Engineer: The target is the RRM domain of mitochondrial escape protein 2 from Candida glabrata.

Target sequence: TTVIIKCQGPPLTEEEIYSLFRRYGTIIDIFPPNDTNKHFRVKYRSYRGAICAKNCVSGIEIHNTVLHLQYENV

Starting antibody Fv, numbered sequentially along each chain: VH: EVQLVESGGGLVQPGGSLRLSCATSGYTGSLFEPHWVRQAPGKGLEWVASIEHLFLETNYNQRFKGRFTISLDKSKRTAYLQMNSLRAEDTAVYYCASERRYYLAYWGQGTLVTVSS VL: DIQMTQSPSSLSASVGDRVTITCRASQSVEWDGEDLLHWYQQKPGKAPKVLISYASTLQSGVPSRFSGSGSGTDFTLTISSLQPEDFATYYCQHERDHIFTFGQGTKVEIK

Computed backbone of the complex, before any changes:
């Protein structure tokens, strides 16, 4: 189960993403932005982790960056 | 591949201080989530401290009772361990390690600290 | 704090032997559907390296003779046919609330 993390403002680093999102569930992988996928994606072990992350973090401002979270494809 | 290089070890008298450094070289997409782990001669691994990137919050093994302070320079991707009031039992190889998803995936070669009169 | 106890503390074995090392946690190591229990190998004069993560997942490049099993509080590292390069000290490790704890280690020596 993967969550897409869109940064409005200065982007967070991969380490900052890990530090924040590790609290909501077991992280399987973090995929940094690239030419095809412009946003961080965090893959959780369980749907519960992804749901908790979205519910707790979407819309929150951290370090002058507003985070918008979506579930990736289903 | 990330390589971790510790420095700052050496011989120090009891009651003295040392500052260890852990520098990174190279980048292959690996996280730098620094930890310090020590190993006294002939003994097992003992976790010392860690620091996280978002708020620079620190975590410590309670055995050290505030004598050791971990810090991070995010721009240099360099972690430090300030060790004060050193005792003979602090003699150990000090490893820098980097966490990946709840385990220590990358390790440096270690730097020896000897506390002796 | 959670305590991690390994047994035996040391053992002697011959090439080809099956070796079993246990790690017992004072509390369950499960979180979010994963057993957060990891195994490391350390050869003399070298830094440790991770062999197995999450109780049973072999790290890339680790020979298939290594396996991990267990859940909750009791875990086992098994080497099915010991090779000369496997003589080392093995550690289990758990993390809870950002606090890392290692077992005391198991030294595997050549008989």
């Amino acid at each position: 189960t993967t969550v897409i993390i869109k940064c409005q403002g200065p982007p967070l680093t991969e380490e900052e993403i890990y530090s924040l999102f590790r609290r909501y569930g077991t992280i399987i992988d973090i995929f940094p932005p690239n030419d095809t996928n412009k946003h961080f994606r965090v893959k959780y072990r369980s749907y519960r982790g992804a749901i908790c992350a979205k519910n707790c973090v979407s819309g929150i401002e951290i370090h002058n960056t507003v985070l918008h979270l979506q579930y990736e494809n289903v | 591949e990330v390589q971790l290089v510790e420095s700052g070890g050496g011989l120090v008298q009891p009651g003295g201080s040392l500052r260890l450094s852990c520098a990174t070289s190279g980048y292959t997409g690996s996280l730098f989530e620094p930890h310090w782990v020590r190993q006294a001669p002939g003994k097992g691994l003992e976790w010392v401290a860690s620091i996280e990137h978002l708020f620079l919050e620190t975590n410590y093994n309670q055995r050290f009772k505030g004598r050791f302070t971990i810090s991070l320079d995010k721009s240099k991707r360099t972690a430090y361990l300030q060790m004060n009031s050193l005792r003979a039992e602090d003699t150990a190889v000090y490893y820098c390690a980097s966490e990946r998803r709840y385990y220590l995936a990358y390790w440096g070669q270690g730097t020896l600290v000897t506390v002796s009169s | 704090d959670i305590q991690m106890t390994q047994s035996p503390s040391s053992l002697s074995a011959s090439v080809g032997d099956r070796v079993t090392i246990t790690c017992r946690a004072s509390q369950s190591v499960e979180w979010d559907g994963e057993d957060l229990l990891h195994w490391y190998q350390q050869k003399p004069g070298k830094a440790p390296k991770v062999l197995i993560s999450y109780a049973s997942t072999l790290q890339s490049g680790v020979p298939s003779r290594f396996s991990g099993s267990g859940s909750g509080t009791d875990f086992t590292l098994t080497i099915s046919s010991l090779q000369p390069e496997d003589f080392a000290t093995y550690y289990c490790q758990h993390e809870r609330d950002h606090i890392f704890t290692f077992g005391q280690g198991t030294k595997v020596e050549i008989k």

Analyst: All structures and binding effects here are computed from a model of the interface, not measured.

Engineer: The first step is heavy-chain Tyr27→Trp/Tyr102→His. Tyr27 has no steady contact, while Tyr102 in CDR-H3 hydrogen-bonds with the target's Tyr18, Arg22 and Gly25 and packs against Arg22 and Thr26. Does the variant at least match the starting design?

Analyst: No, it is predicted to fall far short, with no reliable placement on the target. Histidine may be too short to preserve tyrosine's contacts, though either swap could be responsible.

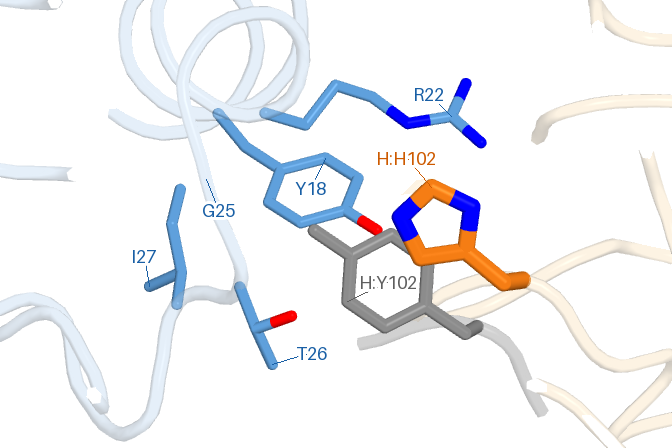
Heavy-chain Tyr102→His near target Tyr18, Arg22, Gly25 and Thr26, with the old side chain gray, the new one orange and target residues blue. Only one of the repeated predictions is pictured each time, with dashes for its possible hydrogen bonds; the discussion ignores those that don't recur across predictions.

Engineer: Heavy-chain Leu31→Phe/Tyr102→Phe also alters CDR-H1, where Leu31 rests on the target's Glu14, Glu15 and Tyr18. Does it give better affinity?

Analyst: No, predicted affinity is much poorer, and the pose is uncertain. Phe102 lacks the hydroxyl that could bond to the target's backbone, but this pair alone cannot assign blame.

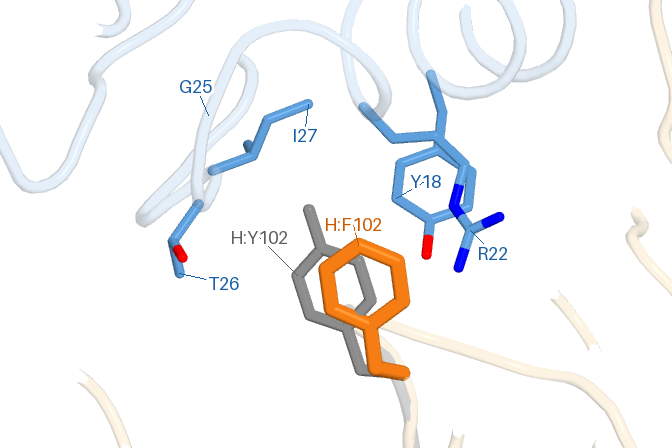
Heavy-chain Tyr102→Phe, overlaid on the earlier pose near target Arg22, Gly25 and Thr26.

Engineer: In heavy-chain Leu31→Ile/Arg101→Glu, the outgoing arginine touches the target's Ile28 and bonds to its backbone. Gain or loss?

Analyst: A large predicted loss, without a credible complex. Glutamate cannot donate that hydrogen bond and might be repelled by the target's nearby Asp29. Isoleucine's branching could also matter.

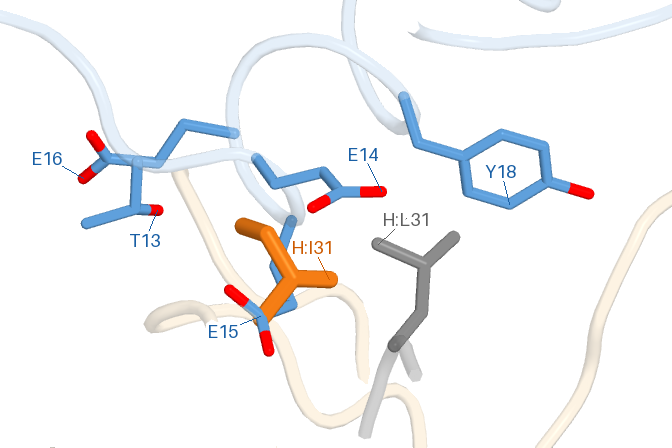
Heavy-chain Leu31→Ile, overlaid on the earlier pose near target Glu14, Glu15 and Tyr18.

Engineer: How does heavy-chain Leu31→Phe rank alone, at that same three-residue patch?

Analyst: Above the start in predicted binding, so it becomes the running best. Phe31 touches the same residues, perhaps covering them more fully. Heavy-chain Glu33 gains a hydrogen bond to the target's Ser19, while heavy-chain His53 loses one. This also implicates Tyr102→Phe in the earlier pair's loss.

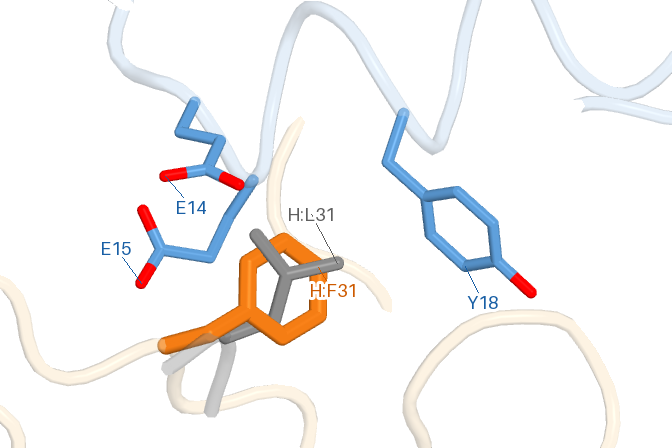
Heavy-chain Leu31→Phe beside target Glu14, Glu15 and Tyr18.

Engineer: Next is heavy-chain Glu99→Lys/light-chain Glu95→Thr. Both glutamates form salt bridges with the target's Arg22, and Glu99 also bonds to and packs against its Tyr18. What happens to binding?

Analyst: It is predicted to deteriorate sharply, leaving no dependable pose. Arg22 loses two acidic partners and faces a positive charge, the likely cause.

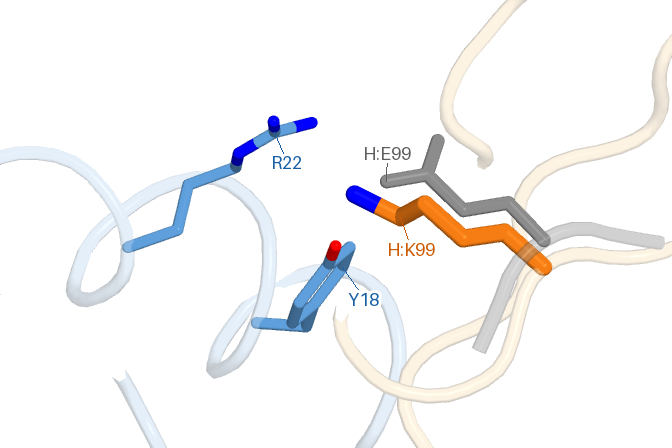
Heavy-chain Glu99→Lys, overlaid on the earlier pose near target Tyr18 and Arg22.

Engineer: Take heavy-chain Tyr102→Arg. The tyrosine now packs on the target's Arg22 and Thr26 and bonds with Tyr18, Gly25 and Ile27. Does the variant at least match the running best?

Analyst: No, it falls far short in the prediction and finds no convincing placement. In these surroundings, losing the ring and adding positive charge beside Arg22 probably costs too much.

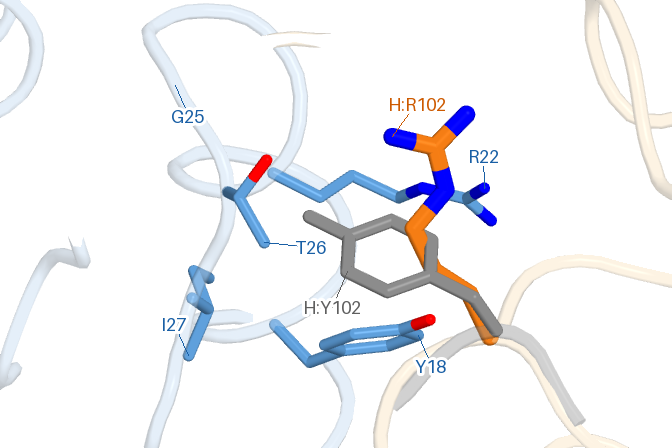
Heavy-chain Tyr102→Arg, overlaid on the earlier pose near target Tyr18, Arg22 and Thr26.

Engineer: Consider heavy-chain Leu54→Val/Arg101→Asn. Leu54 in CDR-H2 contacts the target's Glu16, Leu20 and His63. Arg101 now pairs with its Glu14 and Asp29 and touches Ile30. Is affinity better?

Analyst: No, modelled affinity is much poorer, with the pose unresolved. Both side chains shorten, so lost packing at either site could explain it.

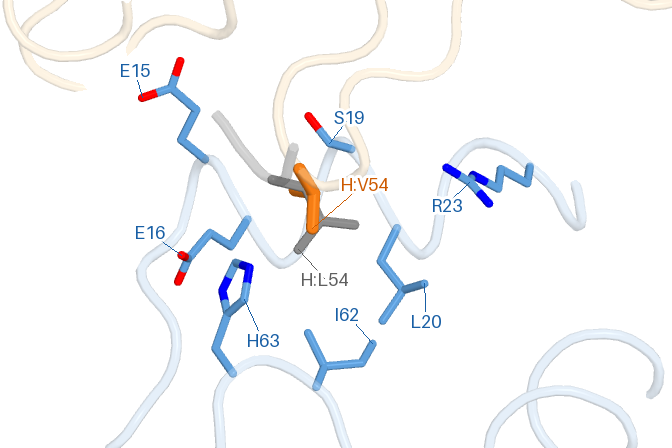
Heavy-chain Leu54→Val near target Glu16, Leu20 and His63.

Engineer: Heavy-chain Ser30→Tyr/Arg101→Trp replaces that same arginine and a serine that grazes the target's Glu15. Gain or loss?

Analyst: Seemingly a wash in the prediction, so the running best stays. Tyr30 remains peripheral. Trp101 lies against the target's Tyr18, Ile27, Asp29 and Ile30 and bonds to the Ile28 backbone. That broad packing may compensate for the lost salt bridges.

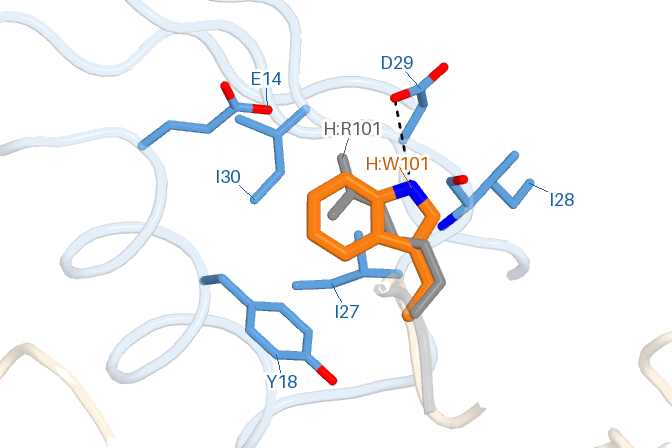
Heavy-chain Arg101→Trp among target Tyr18, Ile27, Ile28, Asp29 and Ile30.

Engineer: Heavy-chain Phe31→Lys/Tyr102→His replaces the ring on the target's Glu14, Glu15 and Tyr18, and the one on its Arg22 and Thr26. How does it rank?

Analyst: Far below the running best in predicted binding, with no trustworthy pose. His102 appears in a second losing pair, which is suggestive, but neither isolates it.

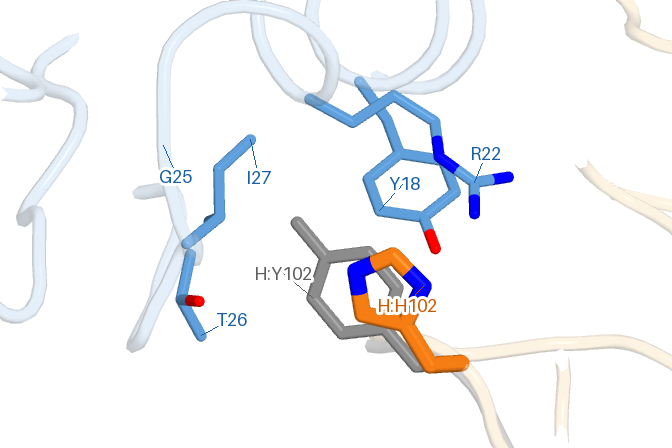
Heavy-chain Tyr102→His, overlaid on the earlier pose near target Arg22, Gly25 and Thr26.

Engineer: In CDR-L1, Asp32 contacts the target's Gly25, Thr26, Ser46 and Arg48, while Gly33 brushes Arg45. What happens with light-chain Asp32→Glu/Gly33→Trp?

Analyst: Computed binding deteriorates greatly, and no clear pose emerges. The longer acid may misalign the hydrogen bonds, or tryptophan may disrupt a turn that needs glycine's flexibility.

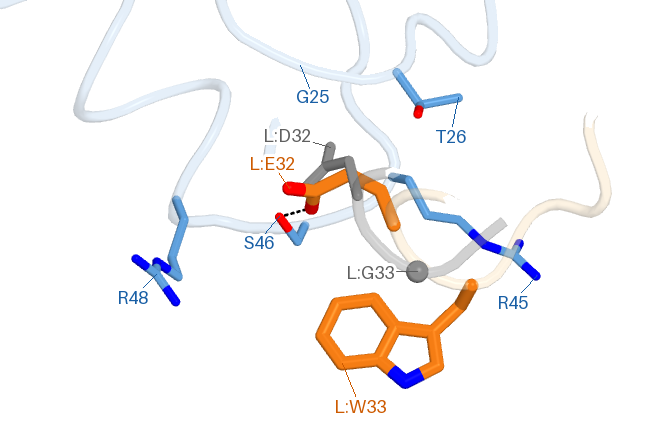
Light-chain Asp32→Glu/Gly33→Trp near target Thr26, Arg45, Ser46 and Arg48.

Engineer: Heavy-chain Phe31→Lys/light-chain Tyr54→Ala changes the ring on the target's Glu14, Glu15 and Tyr18, plus a tyrosine that only skims its Ile27. Does it hold level with the running best?

Analyst: No, it is expected to fall far short and has no reliable placement. Nearby glutamates evidently don't guarantee that lysine helps. Lost ring packing may matter, although Tyr54 could also support neighbouring loops.

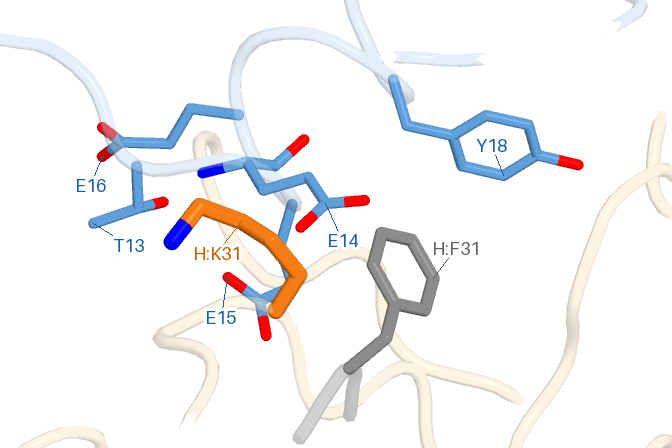
Heavy-chain Phe31→Lys, overlaid on the earlier pose near target Glu14, Glu15 and Tyr18.

Engineer: Heavy-chain Phe32 makes a backbone hydrogen bond to the target's Glu15, and heavy-chain Phe55 leans on its His63. Does Phe32→Leu/Phe55→Gly improve affinity?

Analyst: No, predicted affinity is much poorer, and the complex is uncertain. Gly55 cannot supply the ring's packing and may loosen CDR-H2. Leu32's share is unknown.

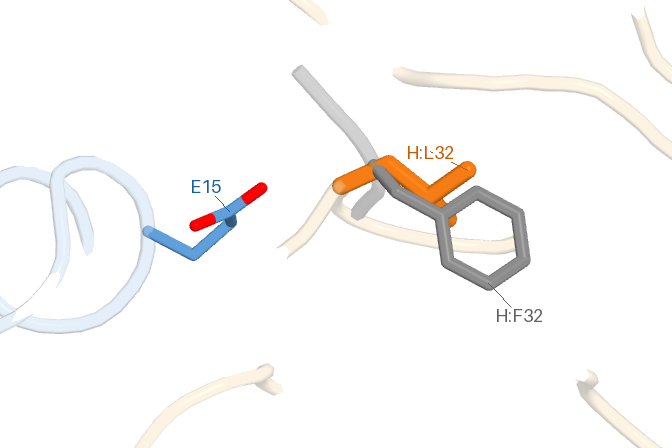
Heavy-chain Phe32→Leu, overlaid on the earlier pose near target Glu15.

Engineer: Heavy-chain Phe32→Tyr/Arg100→Phe changes the same Phe32 and an arginine without steady target contact. Gain or loss?

Analyst: A predicted gain, and both swaps join the running best. Tyr32 hydrogen-bonds to the target's Glu14 and packs against Glu14, Glu15, Tyr18 and Ile30, while heavy-chain Phe31 gives up its contacts. Phe100 also meets Tyr18. Aromatic packing plus a hydroxyl plausibly suits this partly greasy, partly acidic patch, but neither swap can take sole credit.

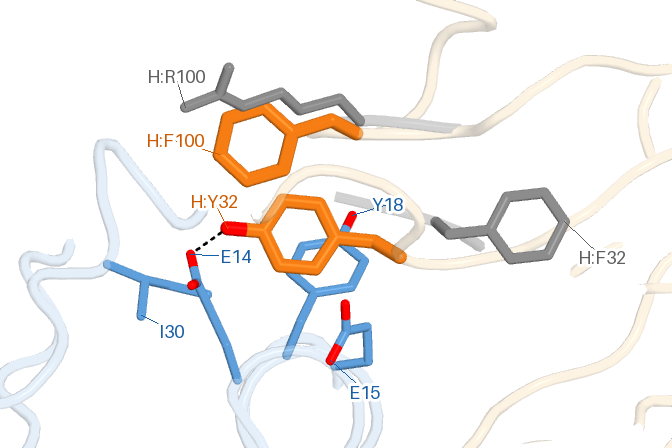
Heavy-chain Phe32→Tyr/Arg100→Phe near target Glu14, Glu15, Tyr18 and Ile30, with the old binder overlaid on the new pose.

Engineer: Now heavy-chain Tyr102→Arg/light-chain His98→Glu. Tyr102 bonds to the target's backbone at Arg22 and Gly25 and packs on Arg22 and Thr26. His98 in CDR-L3 hydrogen-bonds to Arg22. How does this rank?

Analyst: Above the running best in predicted binding, so both are carried forward. Glu98 forms a salt bridge with Arg22, and Arg102 keeps a bond to its backbone despite their like charges. Heavy-chain Arg101 gains a bridge to the target's Asp29, while light-chain Asp32 loses its bonds to Thr26. The added acid may offset the repulsion suspected when Arg102 came alone, though Tyr32 and Phe100 have also arrived since then.

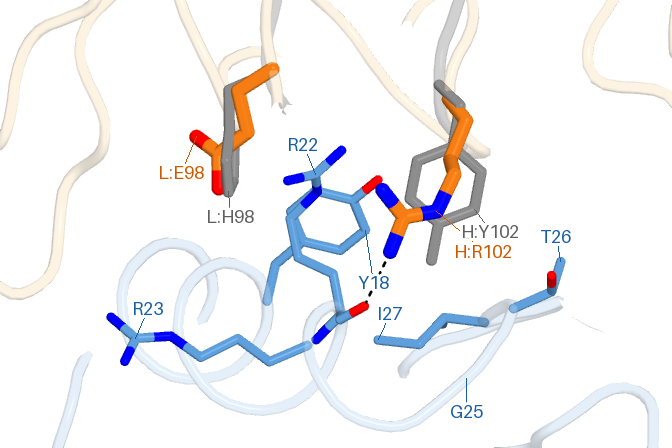
Heavy-chain Tyr102→Arg/light-chain His98→Glu around target Arg22, Gly25 and Thr26.

Engineer: Heavy-chain Glu99 still engages the target's Tyr18 and Arg22. What happens with Glu99→Trp?

Analyst: Binding is expected to deteriorate severely, with no settled pose. Tryptophan removes the salt bridge and probably crowds the site. Together with the lysine variant, this suggests the position needs its acid.

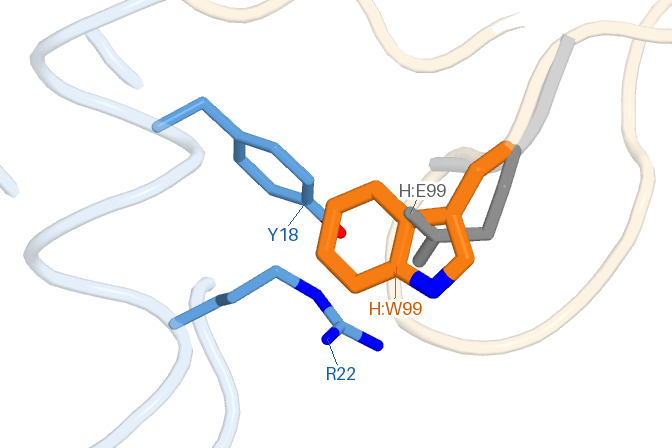
Heavy-chain Glu99→Trp, overlaid on the earlier pose near target Tyr18 and Arg22.

Engineer: In heavy-chain Thr28→Ala/Glu52→Phe, the threonine lightly touches the target's Glu14 and Glu15, and the glutamate rests on Ser19. Does the variant at least equal the running best?

Analyst: No, it is predicted to fall far short. Ala28 makes no steady contact, Phe52 reaches the target's Ser19 and Arg23, and the pose shifts. CDR-H2 gains contacts, but heavy-chain Tyr32 loses Glu14 and Glu15. The new ring may lever the binder away from a more valuable patch, though the swaps aren't separated.

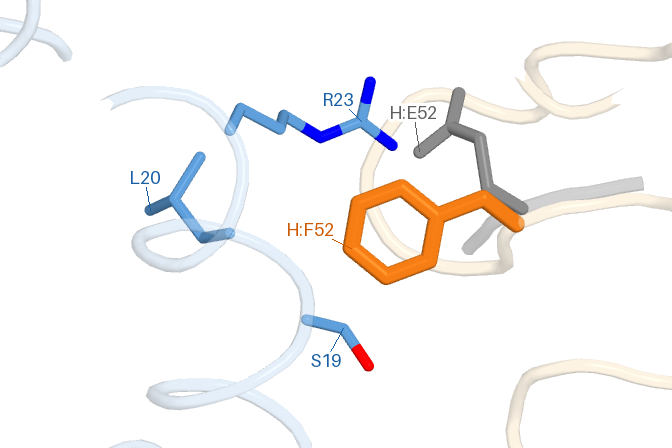
Heavy-chain Glu52→Phe near target Ser19, Leu20 and Arg23, with the old binder overlaid on the new pose.

Engineer: Heavy-chain Tyr32 bonds to the target's Glu14 and covers Glu15, Tyr18 and Ile30. Does Tyr32→Ile give better affinity?

Analyst: No, computed affinity is much poorer, without a credible placement. Isoleucine has neither the ring's reach nor its hydroxyl, so hydrophobicity alone seems insufficient.

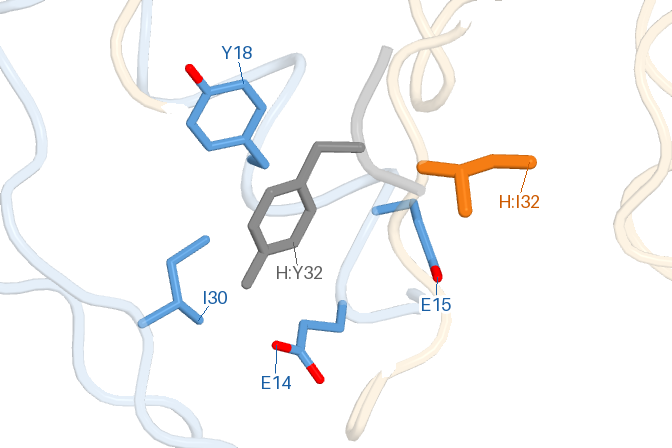
Heavy-chain Tyr32→Ile, overlaid on the earlier pose near target Glu14, Glu15, Tyr18 and Ile30.

Engineer: Which design is best overall?

Analyst: The one with heavy-chain Leu31→Phe/Phe32→Tyr/Arg100→Phe/Tyr102→Arg and light-chain His98→Glu. It is predicted to bind far better than the start, with a confidently modelled interface.

Its sequence: VH: EVQLVESGGGLVQPGGSLRLSCATSGYTGSFYEPHWVRQAPGKGLEWVASIEHLFLETNYNQRFKGRFTISLDKSKRTAYLQMNSLRAEDTAVYYCASEFRRYLAYWGQGTLVTVSS VL: DIQMTQSPSSLSASVGDRVTITCRASQSVEWDGEDLLHWYQQKPGKAPKVLISYASTLQSGVPSRFSGSGSGTDFTLTISSLQPEDFATYYCQHERDEIFTFGQGTKVEIK

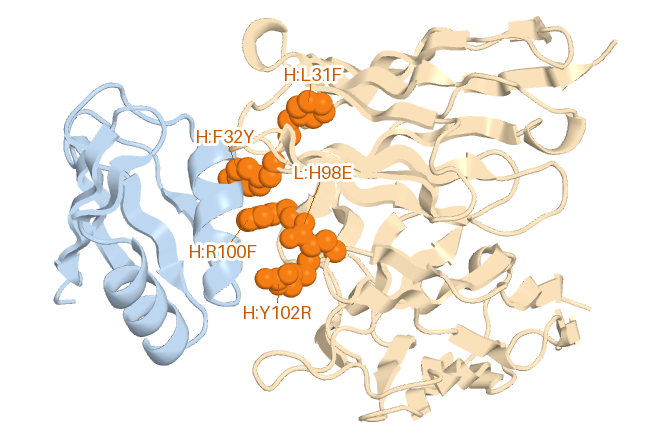
The final complex, with the target pale blue, the binder pale orange and the side chains that differ from the start as orange spheres.

Engineer: What does this target want from a binder?

Analyst: The predictions favor acids around the target's Arg22, at heavy-chain 33 and 99 and light-chain 98, and aromatic rings against its Tyr18, at heavy-chain 32 and 100, with Tyr32's hydroxyl able to reach Glu14. Heavy-chain 101 suits a long hydrogen-bond donor, arginine or tryptophan, near the Ile28 backbone. Heavy-chain 102 suits tyrosine, with arginine favored only alongside the other swaps.

At the edges, the best model keeps heavy-chain Leu54 and Phe55 on the target's Ile62 and His63, heavy-chain Lys74 and Arg77 opposite its Glu16 and Glu15, and light-chain Asp32 and Glu34 opposite its Arg48 and Arg45.

The predictions disfavor removing the acid at heavy-chain 99, putting an aliphatic residue at 32, or adding uncompensated positive charge beside Arg22. On evidence from paired swaps only, they also argue against shrinking heavy-chain 54 or 55, lysine at heavy-chain 31, and bulky rings at heavy-chain 52 or light-chain 33.